Researcher: How does a nanobody grip a site that combines exposed aromatic rings and prolines with polar groups and a cluster of lysines? That is the problem posed by this cyclophilin TM1367-like domain-containing protein.

The target sequence, possibly a single domain, is: MRIKLIFDEKEEVLAELFDTGCAKAIYDILPIEANLNTWGDEFYFSIPLEYPLDETATLKVKAGDIGYWPPGKAMAIFFGPTPASVDENPVPASEVNIIGRLLEDPAKLKKFKKFKKIKIVSL

The starting nanobody is: QVQLQESGGGLVQPGGSLRLSCAASGFTFSDYPMLWVRQAPEKGLEWVSTIFQSGNIKYYKDSVKGRFTVSRDNAKNTLYLQMNSLKPEDAAQYYCARDSEQDDESYYRGQGTQVTVSS

Folding the sequences together gives this model.
Amino acid sequence: MRIKLIFDEKEEVLAELFDTGCAKAIYDILPIEANLNTWGDEFYFSIPLEYPLDETATLKVKAGDIGYWPPGKAMAIFFGPTPASVDENPVPASEVNIIGRLLEDPAKLKKFKKFKKIKIVSL
Amino acid sequence: QVQLQESGGGLVQPGGSLRLSCAASGFTFSDYPMLWVRQAPEKGLEWVSTIFQSGNIKYYKDSVKGRFTVSRDNAKNTLYLQMNSLKPEDAAQYYCARDSEQDDESYYRGQGTQVTVSS
């Protein structure tokens, strides 16, 4: 399922949501608007969905992965090392459901830390 | 302007305890996750703990888990780190930190407070 990430109505990034229960539940509530938070090279933001960890739950993520983080009711977008990382790879604070991937170079998002808002729309 | 000021460091024996404090100003404290990071001599900056905005979600580096407790008082704009069962490897300059909004900056941080562990 193709989606577009829009940062402060200025920068757009293409992504996809997978065919999982959590990812479909997120797709069904699009569009989403939220205030961005950062945690190292991770964006996260609260969404109007409560969903438990599922069969995709993992601590093993890669730059470009999109997750759902139940403690924050949040989508998480990984684009580089987080505070918990020991190398260039992201390490999440706790398990996330893997729900999608960026379709563009995740390093591009490092320049977007100044942005305050995100909008997510279906394509 | 973001300002962070750490205090509460000192000299303790192995197994001892210290409580660090951090006064924050120049931003809406309750809107941001806050971090403790540390730096030992000739070493890079090391993440110790994160506490998220409400204070209810907390994470720790594995080597300090069970010994350190992070907390925050959003009404007082203050971040805390309770350090128990201190070990020589915990000796470092400790910094209160917030993620930077700049793509070439890692953290806003204060001057730090020194923790020394020796018999």
């Amino acid at each position: 399922m193709r989606i577009k990430l829009i940062f402060d109505e200025k920068e757009e990034v293409l992504a996809e949501l997978f065919d999982t229960g959590c990812a479909k539940a997120i797709y069904d509530i699009l569009p989403i608007e939220a205030n961005l938070n950062t945690w190292g090279d991770e964006f996260y933001f609260s969404i109007p969905l409560e969903y438990p960890l599922d069969e995709t739950a993992t601590l093993k993520v890669k730059a470009g992965d999109i997750g759902y983080w139940p403690p924050g009711k949040a989508m998480a977008i990984f684009f580089g090392p987080t505070p918990a990382s020991v190398d260039e790879n992201p390490v999440p604070a706790s398990e996330v459901n893997i729900i999608g991937r960026l379709l563009e170079d995740p390093a591009k998002l490092k320049k977007f830390k100044k942005f305050k808002k995100i909008k997510i729309v279906s394509l | 302007q973001v300002q962070l000021q750490e205090s509460g460091g000192g000299l303790v024996q192995p197994g001892g305890s210290l409580r660090l404090s951090c006064a924050a100003s120049g931003f809406t404290f309750s809107d941001y996750p806050m971090l403790w990071v540390r730096q030992a001599p000739e070493k890079g900056l090391e993440w110790v703990s994160t506490i998220f905005q409400s204070g209810n979600i907390k994470y720790y580096k594995d080597s300090v888990k069970g010994r350190f407790t992070v907390s925050r008082d959003n009404a007082k704009n203050t971040l805390y780190l309770q350090m128990n069962s201190l070990k020589p490897e915990d000796a470092a300059q400790y910094y209160c930190a917030r993620d930077s909004e700049q793509d070439d900056e890692s953290y806003y941080r204060g001057q730090g407070t020194q923790v020394t562990v020796s018999s």

Modeller: It has to cover the rings while leaving polar groups a partner or access to water. All structures and binding effects here are computed, and none is measured. Numbering runs sequentially along each chain and follows no antibody scheme.

Researcher: The binder's Tyr59, in CDR2, lies against the target's Trp69, Ala93 and Ser94, hydrogen bonding to the serine. What does Tyr59Asp do?

Modeller: Predicted binding is reduced, and no reliable pose emerges. Aspartate probably leaves the hydrophobic surface uncovered and puts a charge beside it.

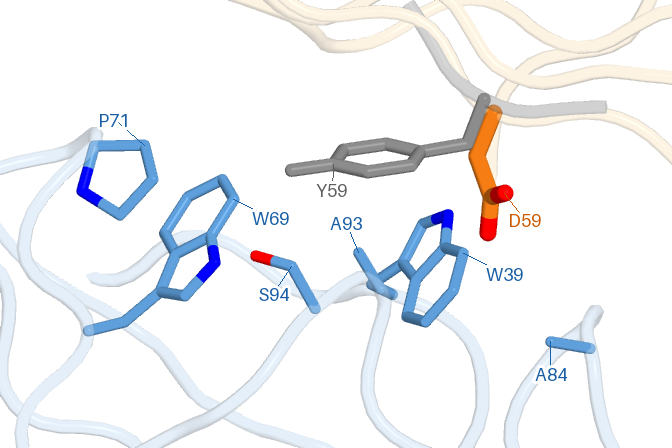
Tyr59Asp, with the old side chain gray, the new one orange, and target residues including Trp69, Ala93 and Ser94 blue. Only one of the repeated predictions is pictured each time, with dashes for its possible hydrogen bonds; some don't hold up in repeat predictions, and the text doesn't count them.

Researcher: Leu35, in the binder's CDR1, rests on target Pro83. What about Leu35Trp?

Modeller: It is predicted to be severely damaging, with no dependable placement of the nanobody. Tryptophan often stacks well on proline, but here there may be too little room.

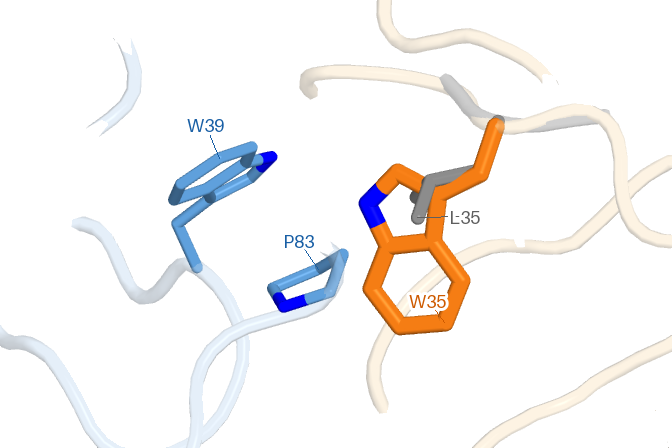
Leu35Trp laid onto the earlier design's pose, with target Trp39 and Pro83.

Researcher: Phe52Tyr adds a hydroxyl to a CDR2 ring that sits among the target's Trp39, Tyr44 and Trp69. How does it fare?

Modeller: The mutation is predicted to diminish binding greatly. The pose is uncertain, but a hydroxyl among those rings could lose its water without finding a partner.

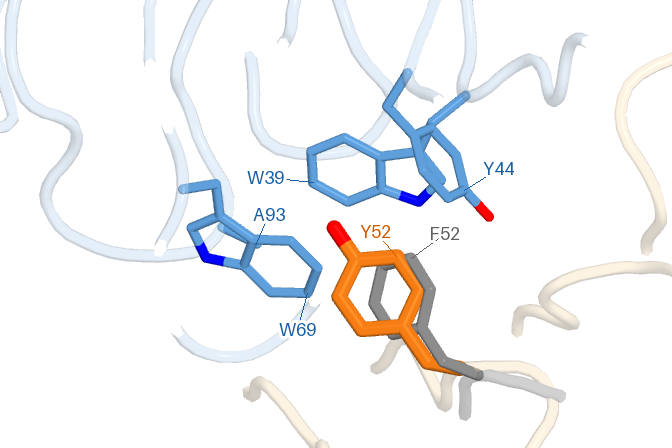
Phe52Tyr with target Trp39, Tyr44, Trp69 and Ala93.

Researcher: In CDR3, Asp99 hydrogen bonds to target Thr38 and the backbone of Trp39 and Gly40. What happens with Asp99Ile?

Modeller: Predicted binding is sharply reduced, and no convincing complex forms. Isoleucine's side chain cannot hydrogen bond, so those target groups probably go unsatisfied.

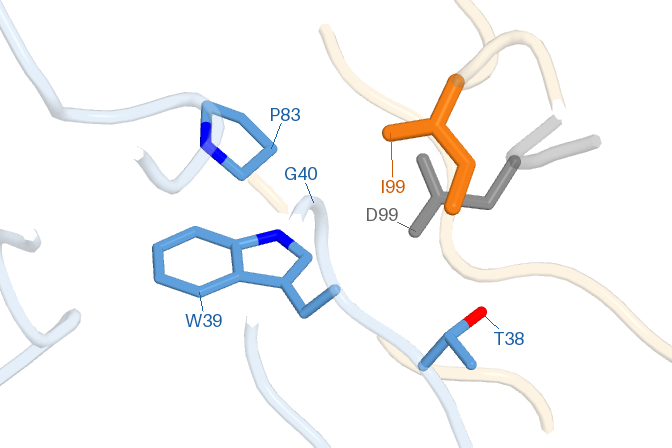
Asp99Ile with target Thr38, Trp39, Gly40 and Pro83.

Researcher: Asp31 in CDR1 only grazes the target's Asn37. Does Asp31Thr matter?

Modeller: It is predicted to be damaging and leaves the pose unsettled. So faint a contact does not explain why.

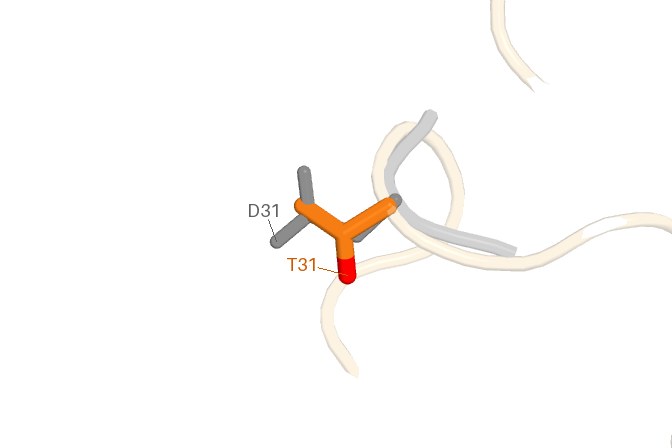
Asp31Thr, with no target residue close enough to be drawn.

Researcher: Ile57 in CDR2 leans on target Trp69 and Pro71. What does Ile57Met do?

Modeller: It is predicted to boost binding greatly, and this variant replaces the start as the running best. Methionine keeps both contacts and reaches target Gly72, while binder Phe52 gains contact with target Ala93. A flexible, unbranched chain may settle more easily on this surface.

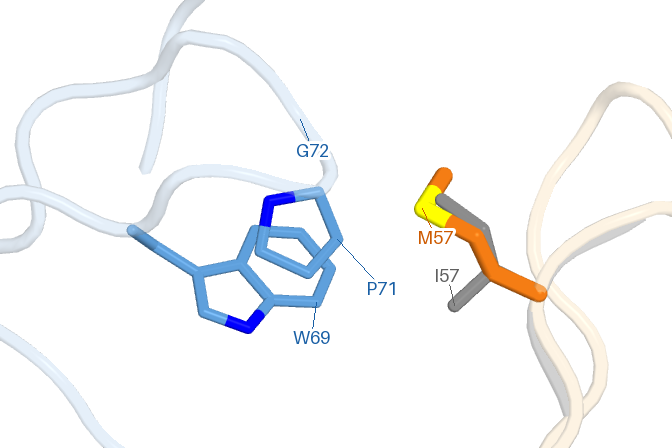
Ile57Met with target Trp69, Pro71 and Gly72.

Researcher: CDR3's Asp103 touches target Lys111 in the starting design and Lys110 in the running best. What about Asp103Pro?

Modeller: Predicted binding is improved, so Pro103 is carried forward with Met57. Proline also rests against target Lys110. The aspartate makes no salt bridge to lose, and proline may help by stiffening the loop.

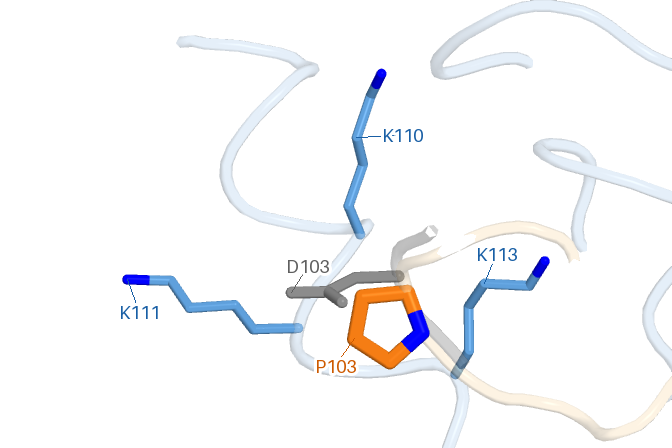
Asp103Pro with target Lys110, Lys111 and Lys113.

Researcher: Thr50 in CDR2 both presses against target Trp39 and hydrogen bonds to it. How does Thr50Ala compare?

Modeller: That variant has much lower predicted binding and no trustworthy pose. Alanine removes the hydroxyl and some bulk, and either loss could matter.

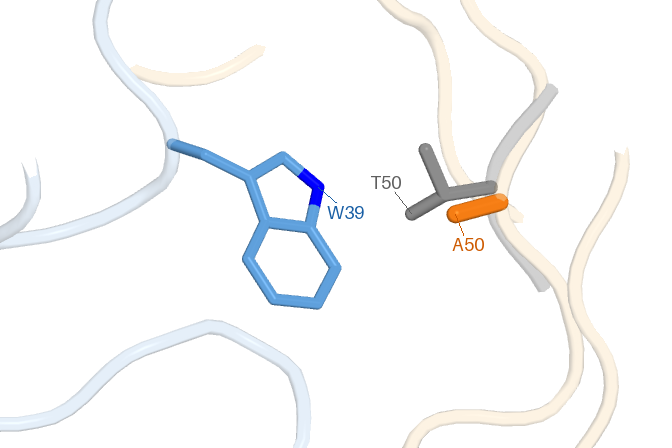
Thr50Ala with target Trp39.

Researcher: Leu35Val shortens the binder side chain that meets target Pro83. What follows?

Modeller: The mutation is predicted to diminish binding. Valine makes no consistent contact with the target, and the salt bridge from binder Glu101 to target Lys116 also disappears. Valine seems too short where tryptophan seems too large.

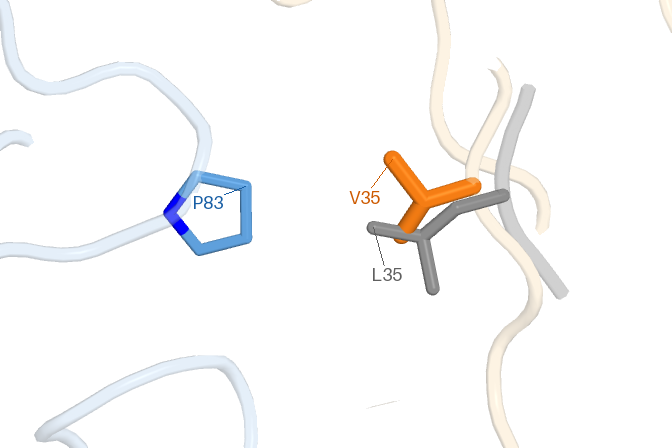
Leu35Val with target Pro83.

Researcher: And Thr50Met, which puts a longer side chain in place of the threonine bonded to target Trp39?

Modeller: It is predicted to be highly damaging, and the nanobody cannot be placed with confidence. Methionine lacks the hydroxyl and may also crowd the tryptophan.

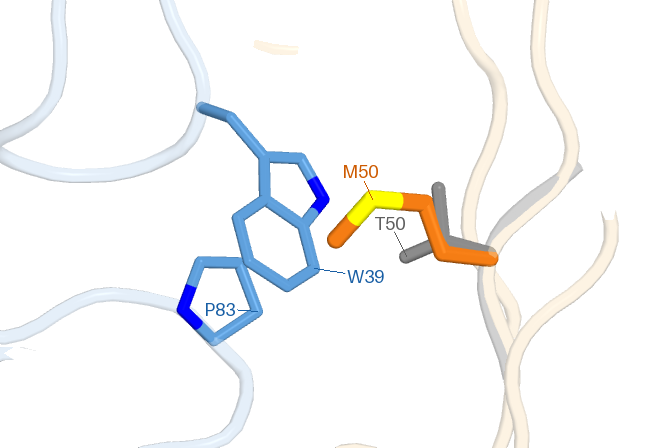
Thr50Met laid onto the earlier design's pose, with target Trp39 and Pro83.

Researcher: In the running best, Met57 contacts target Trp69 and Pro71. What does Met57Leu do?

Modeller: It is predicted to be advantageous, and Leu57 joins Pro103 in the running best. Leucine touches the same two residues, so the contacts alone do not explain the gain. Like methionine, it lacks isoleucine's branch next to the backbone, and it may give up less flexibility than methionine on binding.

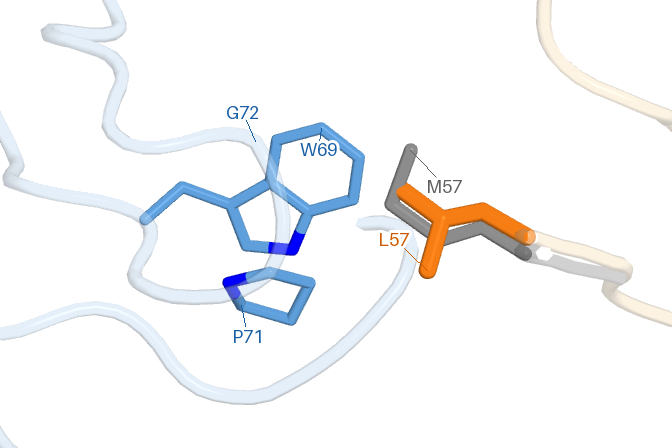
Met57Leu with target Trp69, Pro71 and Gly72.

Researcher: Binder Asp99 now hydrogen bonds to the target's Gly40 backbone and forms a salt bridge with its Lys113. How does Asp99His fare?

Modeller: Predicted binding is greatly reduced, with no well-defined pose. Histidine is polar, but it is bulkier and has no negative charge. Together with the isoleucine result, this suggests a need for a compact carboxylate.

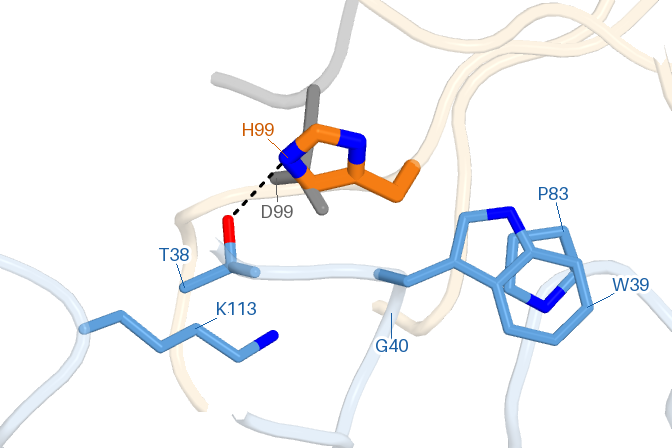
Asp99His with target Thr38, Trp39, Gly40 and Lys113.

Researcher: Pro33 in CDR1 just brushes target Thr38 and Tyr44. What about Pro33Phe?

Modeller: That mutation is predicted to be very damaging and yields no reliable complex. The large ring may not fit, or the loop may depend on proline for its shape.

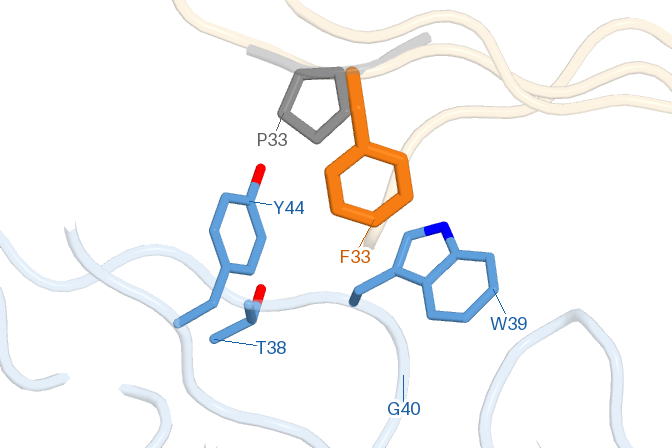
Pro33Phe with target Thr38, Trp39, Gly40 and Tyr44.

Researcher: Binder Tyr59 still covers target Trp69, Ala93 and Ser94. What happens with Tyr59Ile?

Modeller: It is predicted to diminish binding sharply. Isoleucine contacts target Trp39, Trp69 and Ala93, and binder Glu105 picks up target Asp41 and Pro81. However, binder Phe52 loses target Trp39 and Ala93, and binder Gln53 loses its hydrogen bond to target Tyr44. The interface appears to shift without the flat ring, which neither isoleucine nor aspartate supplies.

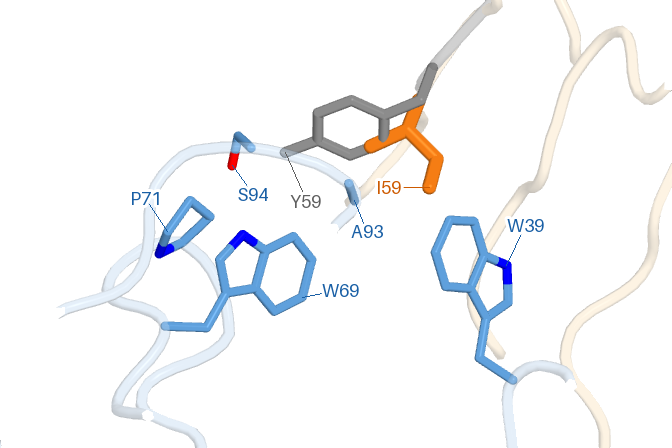
Tyr59Ile with target Trp39, Trp69, Ala93 and Ser94.

Researcher: Glu101 in CDR3 forms a salt bridge with target Lys116. What does Glu101Arg do?

Modeller: Predicted binding is heavily reduced, and the pose becomes uncertain. Reversing the charge probably turns attraction to this lysine-rich patch into repulsion.

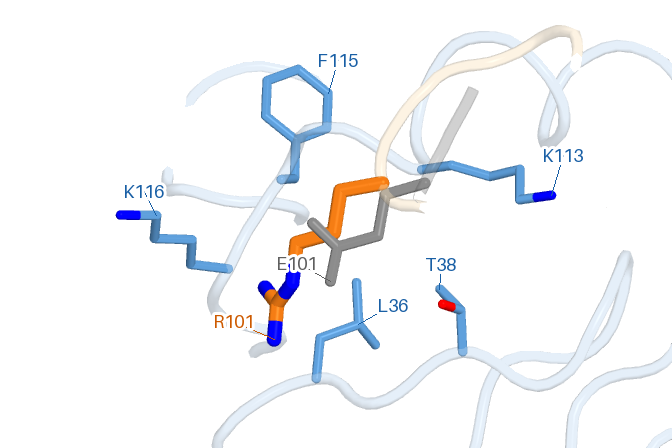
Glu101Arg with target Thr38, Lys113, Phe115 and Lys116.

Researcher: Thr50Leu puts a branched hydrocarbon where the threonine touches and hydrogen bonds to target Trp39. How does that compare?

Modeller: It is predicted to be severely damaging, with no credible pose. Alanine, methionine and leucine differ in size but all lack the hydroxyl, which points to the hydrogen bond as the common loss.

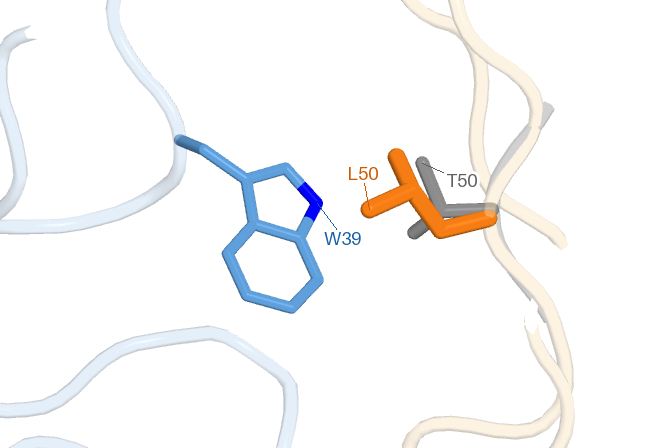
Thr50Leu laid onto the earlier design's pose, with target Trp39.

Researcher: With Leu57 and Pro103 in place, binder Phe52 touches target Ala93 as well as Trp39, Tyr44 and Trp69. What does Phe52Tyr do in this setting?

Modeller: Again, predicted binding is greatly reduced. Tyrosine keeps only Tyr44 and Trp69 of those partners. Binder Gln53 also loses its hydrogen bond to target Tyr44, and binder Pro103 leaves target Lys110. Making room for the hydroxyl seems to disturb the wider fit.

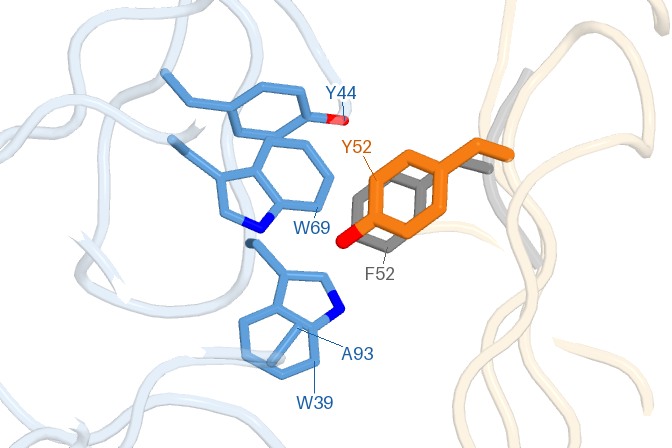
Phe52Tyr with target Trp39, Tyr44, Trp69 and Ala93.

Researcher: What about Glu101Tyr, which swaps the binder's partner for target Lys116 for a neutral ring?

Modeller: The mutation is predicted to diminish binding greatly. Tyrosine lies against target Thr38, the salt bridge is gone, and binder Phe52 loses target Ala93. As both a neutral and a positive replacement fare poorly, the negative charge itself probably matters.

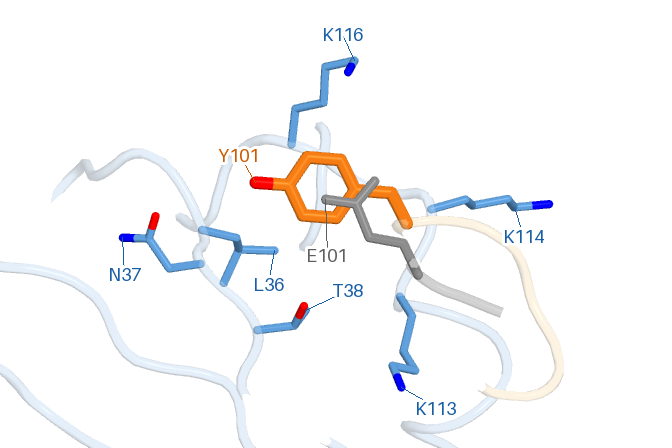
Glu101Tyr with target Asn37, Thr38, Lys113 and Lys116.

Researcher: Which variant ranks highest overall?

Modeller: The one carrying Ile57Leu and Asp103Pro. Its predicted binding is greatly improved over the start, and its interface is modelled with confidence.

Its sequence is: QVQLQESGGGLVQPGGSLRLSCAASGFTFSDYPMLWVRQAPEKGLEWVSTIFQSGNLKYYKDSVKGRFTVSRDNAKNTLYLQMNSLKPEDAAQYYCARDSEQPDESYYRGQGTQVTVSS

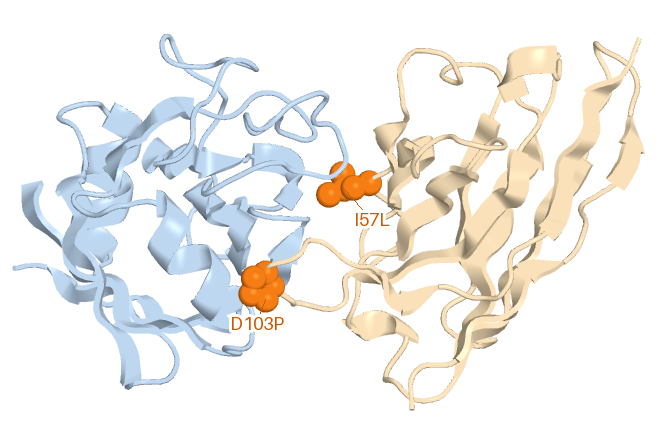
The whole final complex, with the target pale blue, the binder pale orange, and the changed side chains, Leu57 and Pro103, as orange spheres.

Researcher: So what does this target want from a binder?

Modeller: The predictions favor a closely fitted cover for the target's Trp39, Tyr44 and Trp69, built from the binder's Phe52 and Tyr59. Beside them, position 57 does best with a hydrophobic side chain unbranched at its first carbon, with leucine ahead of methionine. A mid-sized Leu35 suits target Pro83. The binder's framework Trp47 lies on target Trp39, Pro83 and Ala84, and its Gln53 hydrogen bonds to target Asn37 and Tyr44, though no variant tests either position.

For polar contacts, the predictions favor the binder's small, hydroxyl-bearing Thr50 against target Trp39, and its acidic Asp99 and Glu101 facing target Lys113 and Lys116. At binder position 103, where the acid forms no salt bridge, proline is preferred. They argue against large rings at binder positions 33 and 35, a shorter chain at 35, threonine at 31, a hydroxyl on the ring at 52, and giving up the hydroxyl at 50, the ring at 59 or the negative charge at 99 or 101.